# Mutating an antibody interface with a Brevibacillus sigma factor

The starting design is an antibody Fv that sits against a helical surface of a Brevibacillus sigma factor, mainly through its heavy chain. Nothing here rests on binding measurements; every structure and effect is a prediction.

Target sequence: MKGCERLGKVGLEDVYQLHVNDIYRYLFRLTRDERLAEDLTQETFCRAFSSLDDYRGEKVRPWLFKVAYHAFVDGKRCGSCGGRKASDEQG

Starting Fv: VH: QVQLVQSGAEVKKPGASVKVSCKASGYTSRLRHIHWVRQAPGQGLEWMGWILGFPDFTNYTQMFQGRVTMTRDTSISTAYMEVSRLRSDDTAVYYCARGRGLTVPQSAMDVWGKGTTVTVSS VL: QSALTQPPSASGSPGQSVTISCTGTSSDIGGYDYVSWYQQHPGKAPKLMIYEVSKRASGVPDRFSGSKSGNTASLTVSGLQAEDEADYYCSSYASNNRWVFGGGTKLTVL

Predicted starting complex, target first:
Amino acid sequence: MKGCERLGKVGLEDVYQLHVNDIYRYLFRLTRDERLAEDLTQETFCRAFSSLDDYRGEKVRPWLFKVAYHAFVDGKRCGSCGGRKASDEQG
Amino acid sequence: QVQLVQSGAEVKKPGASVKVSCKASGYTSRLRHIHWVRQAPGQGLEWMGWILGFPDFTNYTQMFQGRVTMTRDTSISTAYMEVSRLRSDDTAVYYCARGRGLTVPQSAMDVWGKGTTVTVSS
Amino acid sequence: QSALTQPPSASGSPGQSVTISCTGTSSDIGGYDYVSWYQQHPGKAPKLMIYEVSKRASGVPDRFSGSKSGNTASLTVSGLQAEDEADYYCSSYASNNRWVFGGGTKLTVL
């Protein structure tokens, strides 16, 4: 959780508000599960905000979708940001 | 079906602090905003601020900046609102409410707690 | 003083229509399409009636409708019934990711 709180809240809040619906809709299309899509959306922003020191000026939107996709691929095994455990979905 | 269960009534003296809890029962996303709204006796609704469950973003109305702190413990689905340096004009019913959507503009308050009466008297 | 201006009272007879106005600025009602309306009966918590200007909340009868033009939003209650007697508050998303409330309107059914 430290990475999610490392940067200033105001700038990160704006990024979250601008993109969260599109990220959620994308993840819902992939998962067809509202709760899992919300958990992965939360994980996406946790990972993205943890990585902002490594940000290289690429467009934020395409980058967030990459992070979301990777969270989806990994999320079947992970519930790290307080979501459902991915192992419950593998059966 | 989501319900918000608030802590019980409080009587405080001027200068004290009060911390009100708001526990969500049933399904609710950690991505929903929890708003706090107060209503002094015979008065209208006054928006105080919101907190997002994760990340822990907050936003307070200017009048409460420096006196209010909103927190959440998502492991027990509970939001908290604390007002410090209470004055007699902080006497009000304090409501928590859940926003319906994922963003602040979409966060019309669709589920409300029953309110917590805070009385500040000497 | 409330950020949004509502008339303090409104009235109508059963079966008639009443419209409650809510006036703000370009920083809230005029700048965004995120207006909500809440009904509050005495001693009760507010109940969401309308969100996003004109969308009815779940379980709200279609005789409640919302609209806006410029800096002014309106709630219309048609087919007025005794149980519609309550306080009505508008609220709007505002700049800086905040919400503001109107001062409330007491609706009386004559």
């Amino acid at each position: 959780m430290k990475g999610c709180e490392r940067l200033g809240k105001v700038g990160l809040e704006d990024v979250y508000q601008l993109h969260v619906n599109d990220i959620y809709r994308y993840l819902f299309r992939l998962t067809r599960d509202e709760r899992l899509a919300e958990d992965l959306t939360q994980e996406t922003f946790c990972r993205a905000f943890s990585s902002l020191d490594d940000y290289r000026g690429e467009k934020v939107r395409p980058w967030l979708f990459k992070v979301a996709y990777h969270a989806f691929v990994d999320g079947k095994r992970c519930g790290s940001c307080g979501g459902r455990k991915a192992s419950d979905e593998q059966g | 079906q989501v319900q918000l269960v608030q802590s019980g009534a409080e009587v405080k003296k001027p200068g004290a602090s009060v911390k009100v809890s708001c526990k969500a029962s049933g399904y609710t996303s950690r991505l929903r905003h929890i708003h706090w709204v107060r209503q002094a006796p015979g008065q209208g609704l006054e928006w105080m601020g919101w907190i997002l469950g994760f990340p822990d973003f907050t936003n307070y109305t200017q009048m409460f900046q420096g006196r209010v702190t909103m927190t959440r413990d998502t492991s027990i689905s509970t939001a908290y609102m604390e007002v410090s340096r209470l004055r007699s004009d902080d006497t009000a019913v304090y409501y928590c409410a859940r926003g319906r959507g994922l963003t602040v503009p979409q966060s019309a308050m669709d589920v409300w707690g029953k309110g917590t009466t805070v009385t500040v008297s000497s | 003083q409330s950020a949004l201006t509502q008339p303090p009272s409104a009235s109508g007879s059963p079966g008639q229509s009443v419209t409650i106005s809510c006036t703000g600025t370009s920083s809230d009602i005029g700048g965004y399409d995120y207006v909500s309306w809440y009904q509050q009966h005495p001693g009760k918590a507010p109940k969401l009636m309308i969100y996003e200007v004109s969308k009815r909340a779940s379980g709200v009868p279609d005789r409640f409708s919302g609209s806006k033009s410029g800096n002014t939003a309106s709630l219309t209650v048609s087919g007025l019934q005794a149980e519609d007697e309550a306080d009505y508050y508008c609220s709007s998303y505002a700049s800086n990711n905040r919400w503001v409330f109107g001062g409330g309107t007491k609706l009386t059914v004559l």

Residues are numbered sequentially along each chain, without an antibody numbering scheme. CDR-H1 lies along target R35, E38, T41 and Q42. CDR-H2 covers a largely hydrophobic patch that includes target L12, Y16 and F49, while CDR-H3 meets target Q17, V20, N21 and Y24. Light-chain N97 adds a hydrogen bond to target E13. Each mutant is built on the best design so far, called the incumbent, and compared with it.

## CDR-H1 and the surface around target Q42

Heavy-chain L31→R is expected to reduce affinity. The leucine nestles among target Y16, E38, T41 and Q42. Arginine forms a salt bridge with target D39 and a hydrogen bond to Q42, but leaves Y16 and T41, and light-chain N97 loses its bond to target E13. The new polar contacts apparently do not repay what is given up.

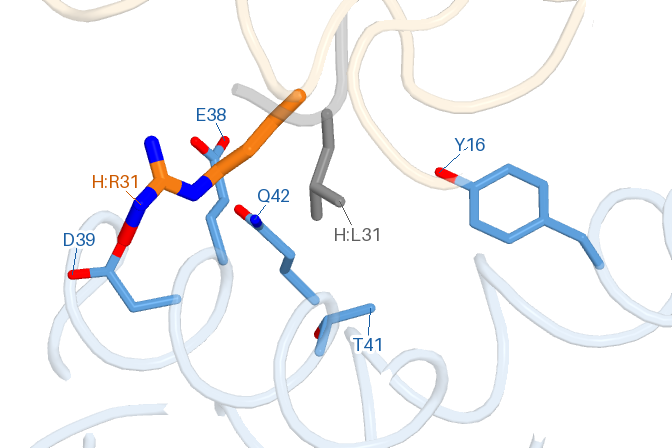
Heavy-chain L31→R beside target Y16, E38, D39, T41 and Q42, with the old side chain gray, the new one orange and target residues blue. Only one of the repeated predictions is pictured each time, with dashes for its possible hydrogen bonds; only those that persist from model to model count as bonds in the text.

Combining heavy-chain Y27→Q, R30→H and V104→K gives a much poorer predicted binder. In the incumbent, these positions touch target R35 and E38, Q42, and Q17, respectively. The mutant has no reliable pose, so its contacts cannot be read and no single mutation can be blamed.

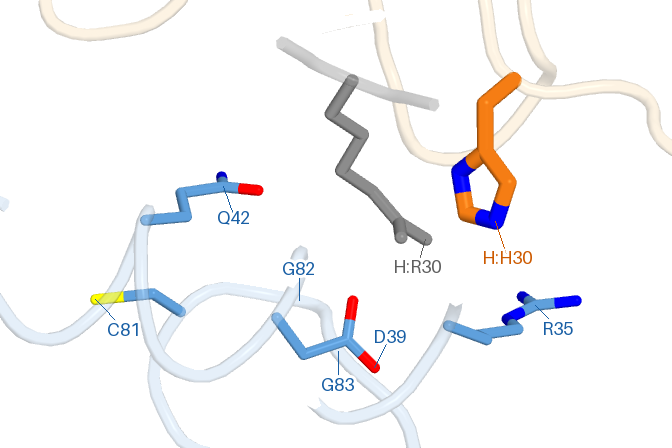
Heavy-chain R30→H, laid onto the incumbent's pose, near target R35, D39 and Q42.

Heavy-chain L31→F leaves predicted affinity about where it was. Phenylalanine keeps the packing against target E38 and Q42 but not Y16 or T41, and heavy-chain S29 loses its hydrogen bond to target E38. Since arginine also leaves Y16 and T41, the ring may fare better because it remains hydrophobic. Leucine stays.

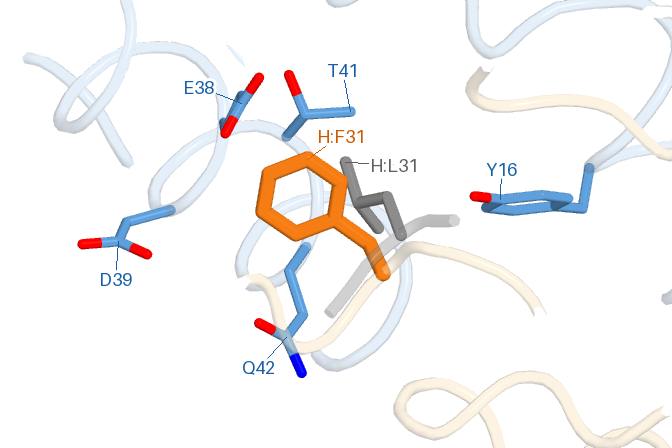
Heavy-chain L31→F among target Y16, E38, T41 and Q42.

With heavy-chain L31→R, L52→I and F57→I together, the design underperforms badly in silico. All the original side chains touch target Y16, and heavy-chain F57 also reaches target L12, E13 and F49. No convincing pose emerges. The arginine was already unfavorable alone, and the beta-branched isoleucines may further disturb the cover over Y16.

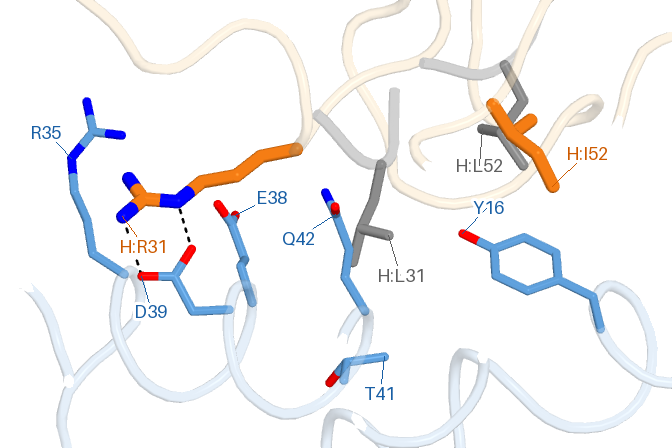
Heavy-chain L31→R and L52→I near target Y16, E38, D39 and Q42.

Heavy-chain R30→K makes little predicted difference. Lysine lies against target Q42 as arginine does, suggesting that either long, basic side chain serves here. The bond from light-chain N97 to target E13 disappears without evident cost, so it may matter little. The starting design remains the incumbent.

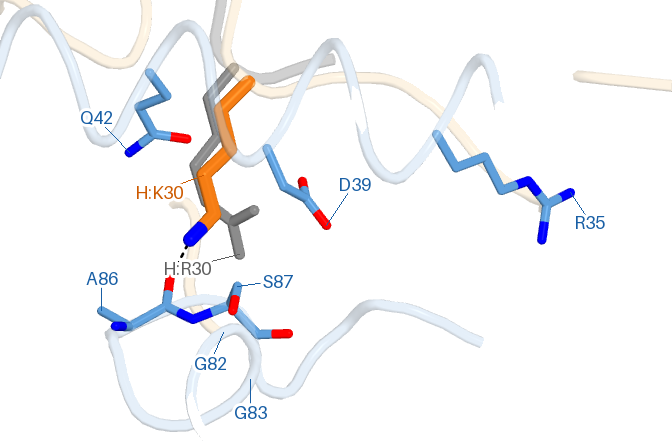
Heavy-chain R30→K near target R35, D39 and Q42.

## CDR-H3 and the neighboring loops

Heavy-chain L102→F is expected to enhance affinity. Leucine rests on target V20 and Y24. Phenylalanine keeps that packing, extends it to target E38, and gains a backbone hydrogen bond to target Y16. A broad, flat ring probably fills this partly aromatic surface more fully. The mutant becomes the incumbent.

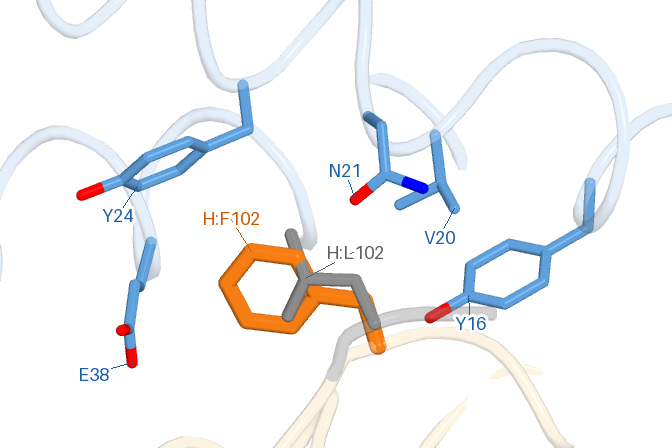
Heavy-chain L102→F beside target Y16, V20, Y24 and E38.

The modelled interface deteriorates sharply under heavy-chain R30→Y, F57→K and F102→I. The mutant replaces an arginine bonded to target Q42, puts a charge where a ring covered target L12 and F49, and removes the ring over target V20 and Y24. Any of these could contribute, and no dependable pose is found to separate them.

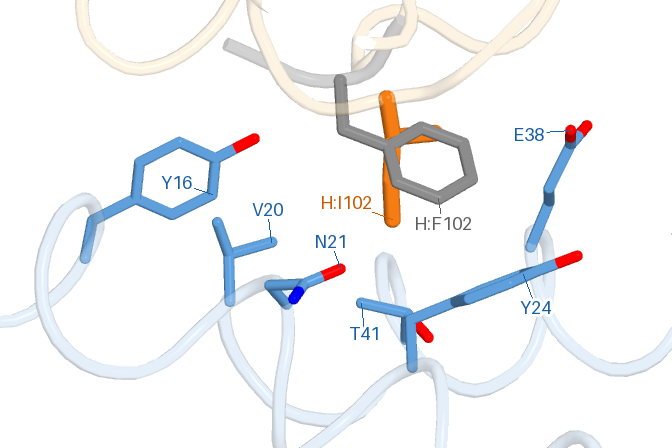
Heavy-chain F102→I near target Y16, V20, Y24 and E38.

Heavy-chain Y27→P, F54→H and T103→Y are together expected to hurt considerably. In the incumbent, the tyrosine lies on target R35 and bonds to D39, the phenylalanine touches target Q42 and C46, and the threonine meets target Q17. Proline cannot supply tyrosine's hydroxyl and may reshape CDR-H1, but the mutant's placement is too uncertain to confirm this.

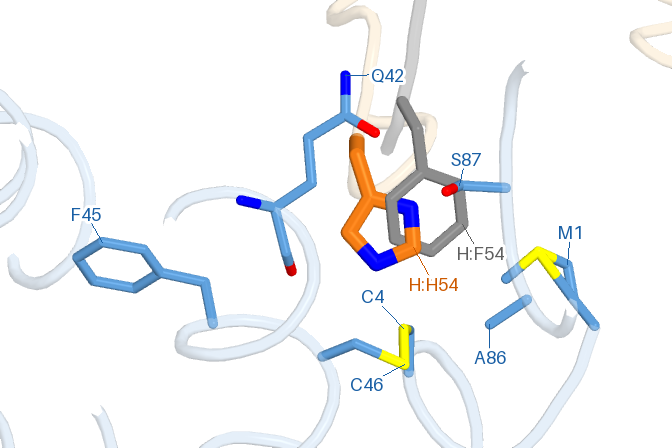
Heavy-chain F54→H near target Q42, F45 and C46.

Pairing heavy-chain L31→V with R32→I is expected to reduce affinity greatly. Valine has less reach than leucine toward target Y16 and T41, and isoleucine cannot reproduce arginine's salt bridge with target E38. Both are plausible costs, though neither is isolated and the complex is not modelled with confidence.

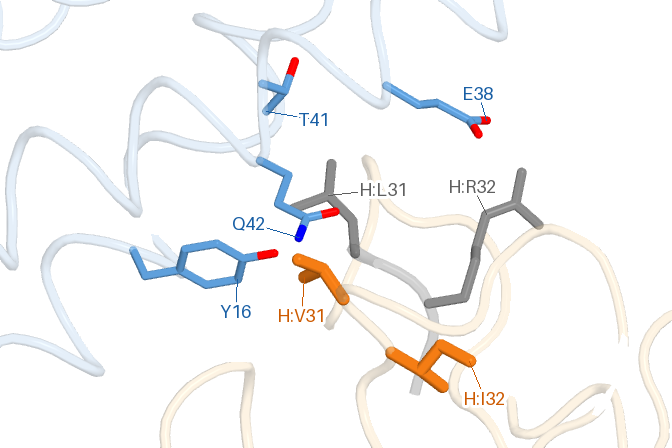
Heavy-chain L31→V and R32→I beside target Y16, E38, T41 and Q42.

The mutant carrying heavy-chain W50→H and F102→H is a far poorer predicted binder. The tryptophan originally lies against target E13, and the phenylalanine against target V20, Y24 and E38. Histidine is aromatic too, but smaller and more polar, so it may replace these surfaces poorly. The pose is unresolved.

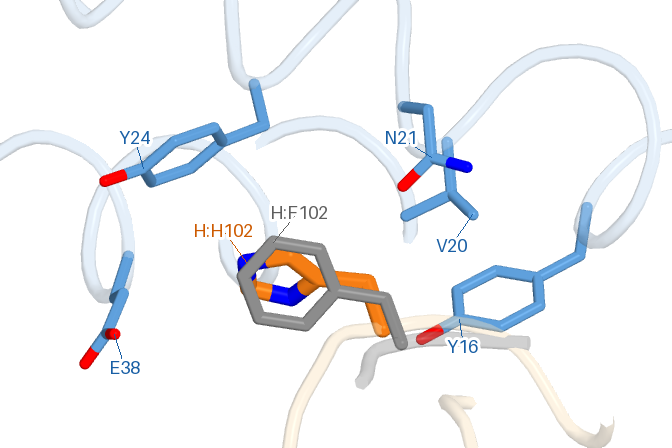
Heavy-chain F102→H near target Y16, V20, Y24 and E38.

Heavy-chain L31→V, P55→F and Q106→R jointly underperform by a wide margin in silico. They shorten the side chain beside target Y16, replace a compact proline on target F49, and alter the hydrogen-bond partner of target N21. No trustworthy pose results. Valine at heavy-chain 31 has now appeared in two such mutants, though never alone.

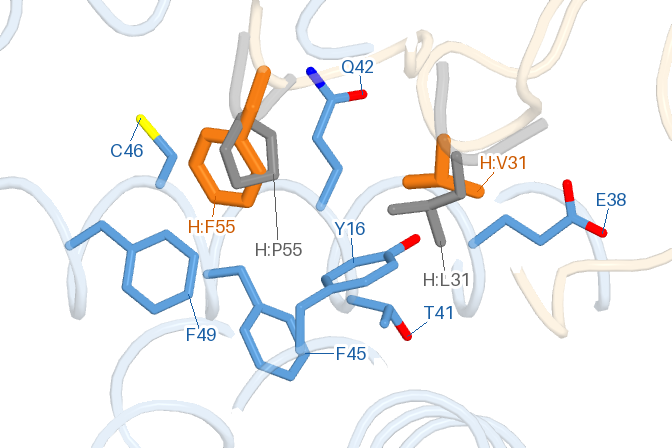
Heavy-chain L31→V and P55→F, laid onto the incumbent's pose, near target Y16, Q42, F45 and F49.

Heavy-chain R30→K and F102→I, with light-chain N97→D, are expected to hurt greatly. Lysine gains a salt bridge with target D39, and heavy-chain H33 bonds to target Q17. Isoleucine keeps target V20 and Y24 and adds N21, but loses the E38 packing and the backbone bond to Y16. The aspartate trades a hydrogen bond to target E13 for a position near the like charges of E13 and D14.

Heavy-chain L31 also leaves target Y16, and heavy-chain R32 loses its salt bridge. Because the lysine was neutral on its own earlier, the missing ring and charge repulsion are the likelier causes.

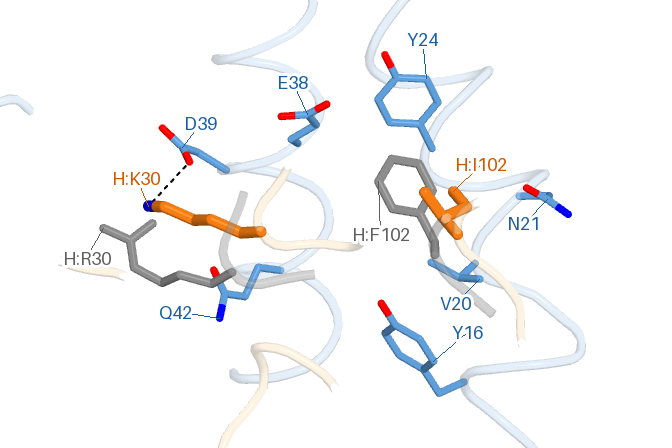
Heavy-chain F102→I and R30→K near target V20, Y24, E38, D39 and Q42.

With heavy-chain R32→Y and P55→F, the modelled interface deteriorates severely. Tyrosine gives up the salt bridge with target E38 and finds no lasting partner. Phenylalanine spreads beyond target F49 to Y16 and F45, yet heavy-chain F102 loses its backbone bond to target Y16 and heavy-chain T103 leaves target Q17. Added bulk in one loop may unseat another, although the lost charge could equally be responsible. The incumbent still carries only heavy-chain L102→F.

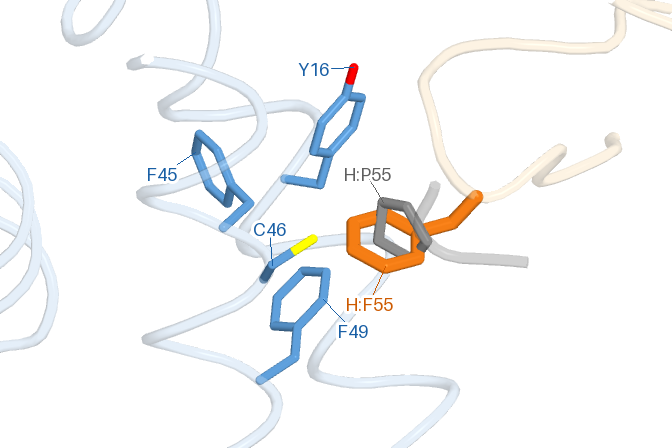
Heavy-chain P55→F beside target Y16, F45, C46 and F49.

## The rim of the interface

Light-chain Y34→E neither outperforms nor underperforms the incumbent appreciably in silico. This CDR-L1 position makes no persistent target contact with either side chain, which probably explains why such a large chemical change has so little effect. The tyrosine is retained.

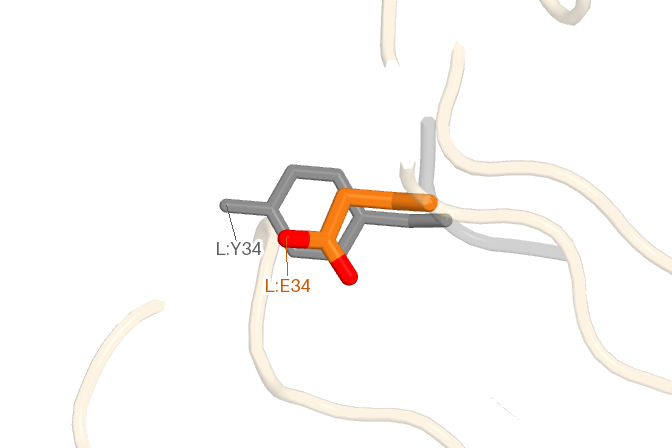
Light-chain Y34→E, with no target residue close enough to be drawn.

Heavy-chain P105→R with Q106→E yields a better predicted binder. The proline only grazes target Q17, and the arginine has no stable target contact. Glutamate preserves glutamine's hydrogen bond to target N21. Heavy-chain V104 gains packing against target Q17, while the heavy-chain R32 salt bridge and F102 backbone bond drop out.

These contacts do not clearly explain the gain. Replacing proline may let CDR-H3 settle differently, or glutamate may be a stronger hydrogen-bond acceptor. Both mutations enter the incumbent.

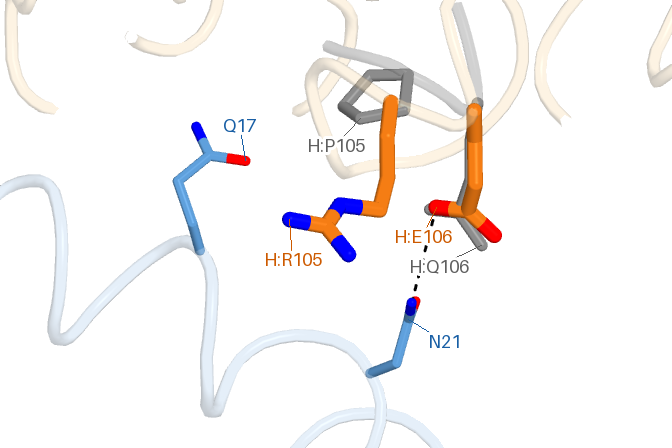
Heavy-chain Q106→E and P105→R near target Q17 and N21.

## The surfaces around target F45 and Q17

Heavy-chain S29→T and F54→L, with light-chain Y93→L, outperform the incumbent in silico. Threonine keeps serine's hydrogen bond to target E38 and adds packing, plausibly through its methyl group. Heavy-chain L54 stays on target Q42 and exchanges C46 for F45. Light-chain position 93 has no consistent target contact before or after.

Elsewhere, heavy-chain Y27 gains hydrogen bonds to target D39 and the R35 backbone, and heavy-chain F102 recovers its bond to target Y16. Heavy-chain R30 loses a hydrogen bond to target Q42, and heavy-chain F57 leaves target Y16. The loops may be better seated overall, but credit belongs to the set, which is carried forward.

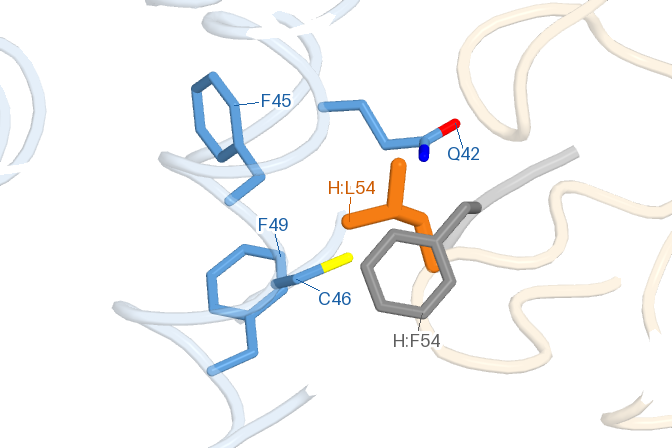
Heavy-chain F54→L beside target Q42, F45, C46 and F49.

Heavy-chain V104→T is expected to hurt. Threonine retains the backbone bond to target Q17 but replaces valine's packing with a side-chain hydrogen bond. Heavy-chain T103 now lies against target Q17, while heavy-chain H33 loses its bond there. Heavy-chain Y27 switches its hydrogen bonding from target R35 and D39 to E38. Valine and threonine have similar shapes, so the result suggests that a nonpolar surface suits this position.

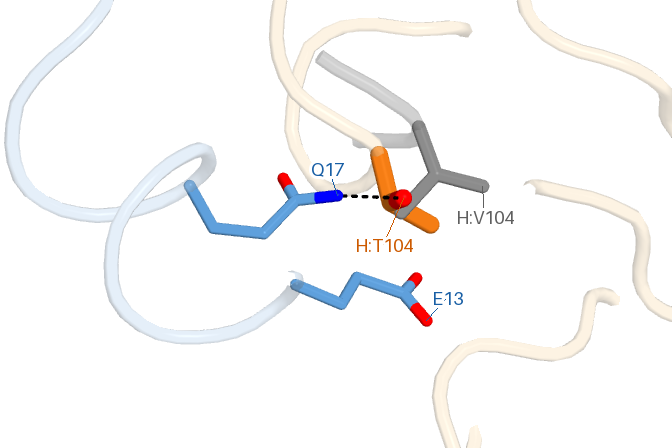
Heavy-chain V104→T near target E13 and Q17.

Heavy-chain T29→H, L54→V and V104→Q together make a much poorer predicted binder. Histidine loses threonine's hold on target E38. Valine keeps target Q42 and F45 and adds Y16, while glutamine preserves the packing and backbone bond at target Q17. The pose shifts, and heavy-chain Y27 loses its bond to the target R35 backbone. A loosened CDR-H1 is one plausible cause, but the mutations cannot be separated.

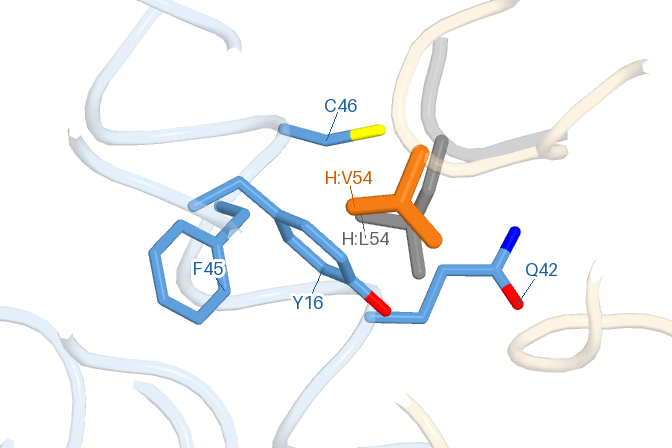
Heavy-chain L54→V near target Y16, Q42, F45 and C46, with the incumbent laid onto the mutant's pose.

## The whole interface

The best design carries heavy-chain S29→T, F54→L, L102→F, P105→R and Q106→E, plus light-chain Y93→L. It is a far better predicted binder than the starting Fv, and its interface is modelled with confidence.

Final Fv: VH: QVQLVQSGAEVKKPGASVKVSCKASGYTTRLRHIHWVRQAPGQGLEWMGWILGLPDFTNYTQMFQGRVTMTRDTSISTAYMEVSRLRSDDTAVYYCARGRGFTVRESAMDVWGKGTTVTVSS VL: QSALTQPPSASGSPGQSVTISCTGTSSDIGGYDYVSWYQQHPGKAPKLMIYEVSKRASGVPDRFSGSKSGNTASLTVSGLQAEDEADYYCSSLASNNRWVFGGGTKLTVL

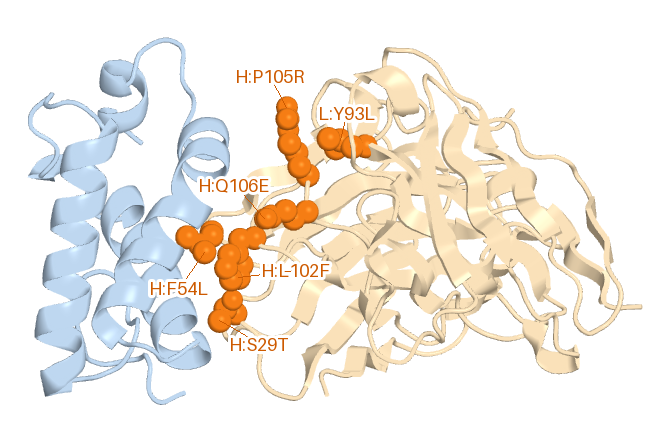
The final complex, with the target pale blue, the binder pale orange and side chains that differ from the start shown as orange spheres.

The predictions favor hydrophobic cover on the target's helices. The clearest single gain is phenylalanine at heavy-chain 102, over target V20 and Y24. Heavy-chain 31 suits leucine, which reaches target Y16 and T41, and tolerates phenylalanine. Heavy-chain 104 prefers valine to threonine against target Q17. In CDR-H2, heavy-chain W50, L52, L54, P55 and F57 cover the patch running from target L12 and E13 across Y16 to F45 and F49, though their individual contributions are not isolated.

Around that core, the favored design places matched polar groups. Heavy-chain Y27 bonds to target R35 and D39, while heavy-chain T29 and R32 engage target E38, the latter with its salt bridge present in the final model. Heavy-chain 30 takes a long, basic side chain against target Q42. Heavy-chain H33 and E106 bond to target Q17 and N21, respectively.

The predictions argue against trading nonpolar packing for a salt bridge or hydrogen bond at heavy-chain 31 or 104. More tentatively, since the evidence comes from combined mutations, they discourage removing the ring at heavy-chain 102 or the arginine at 32, enlarging the proline at 55, and placing an acidic side chain near target E13 and D14.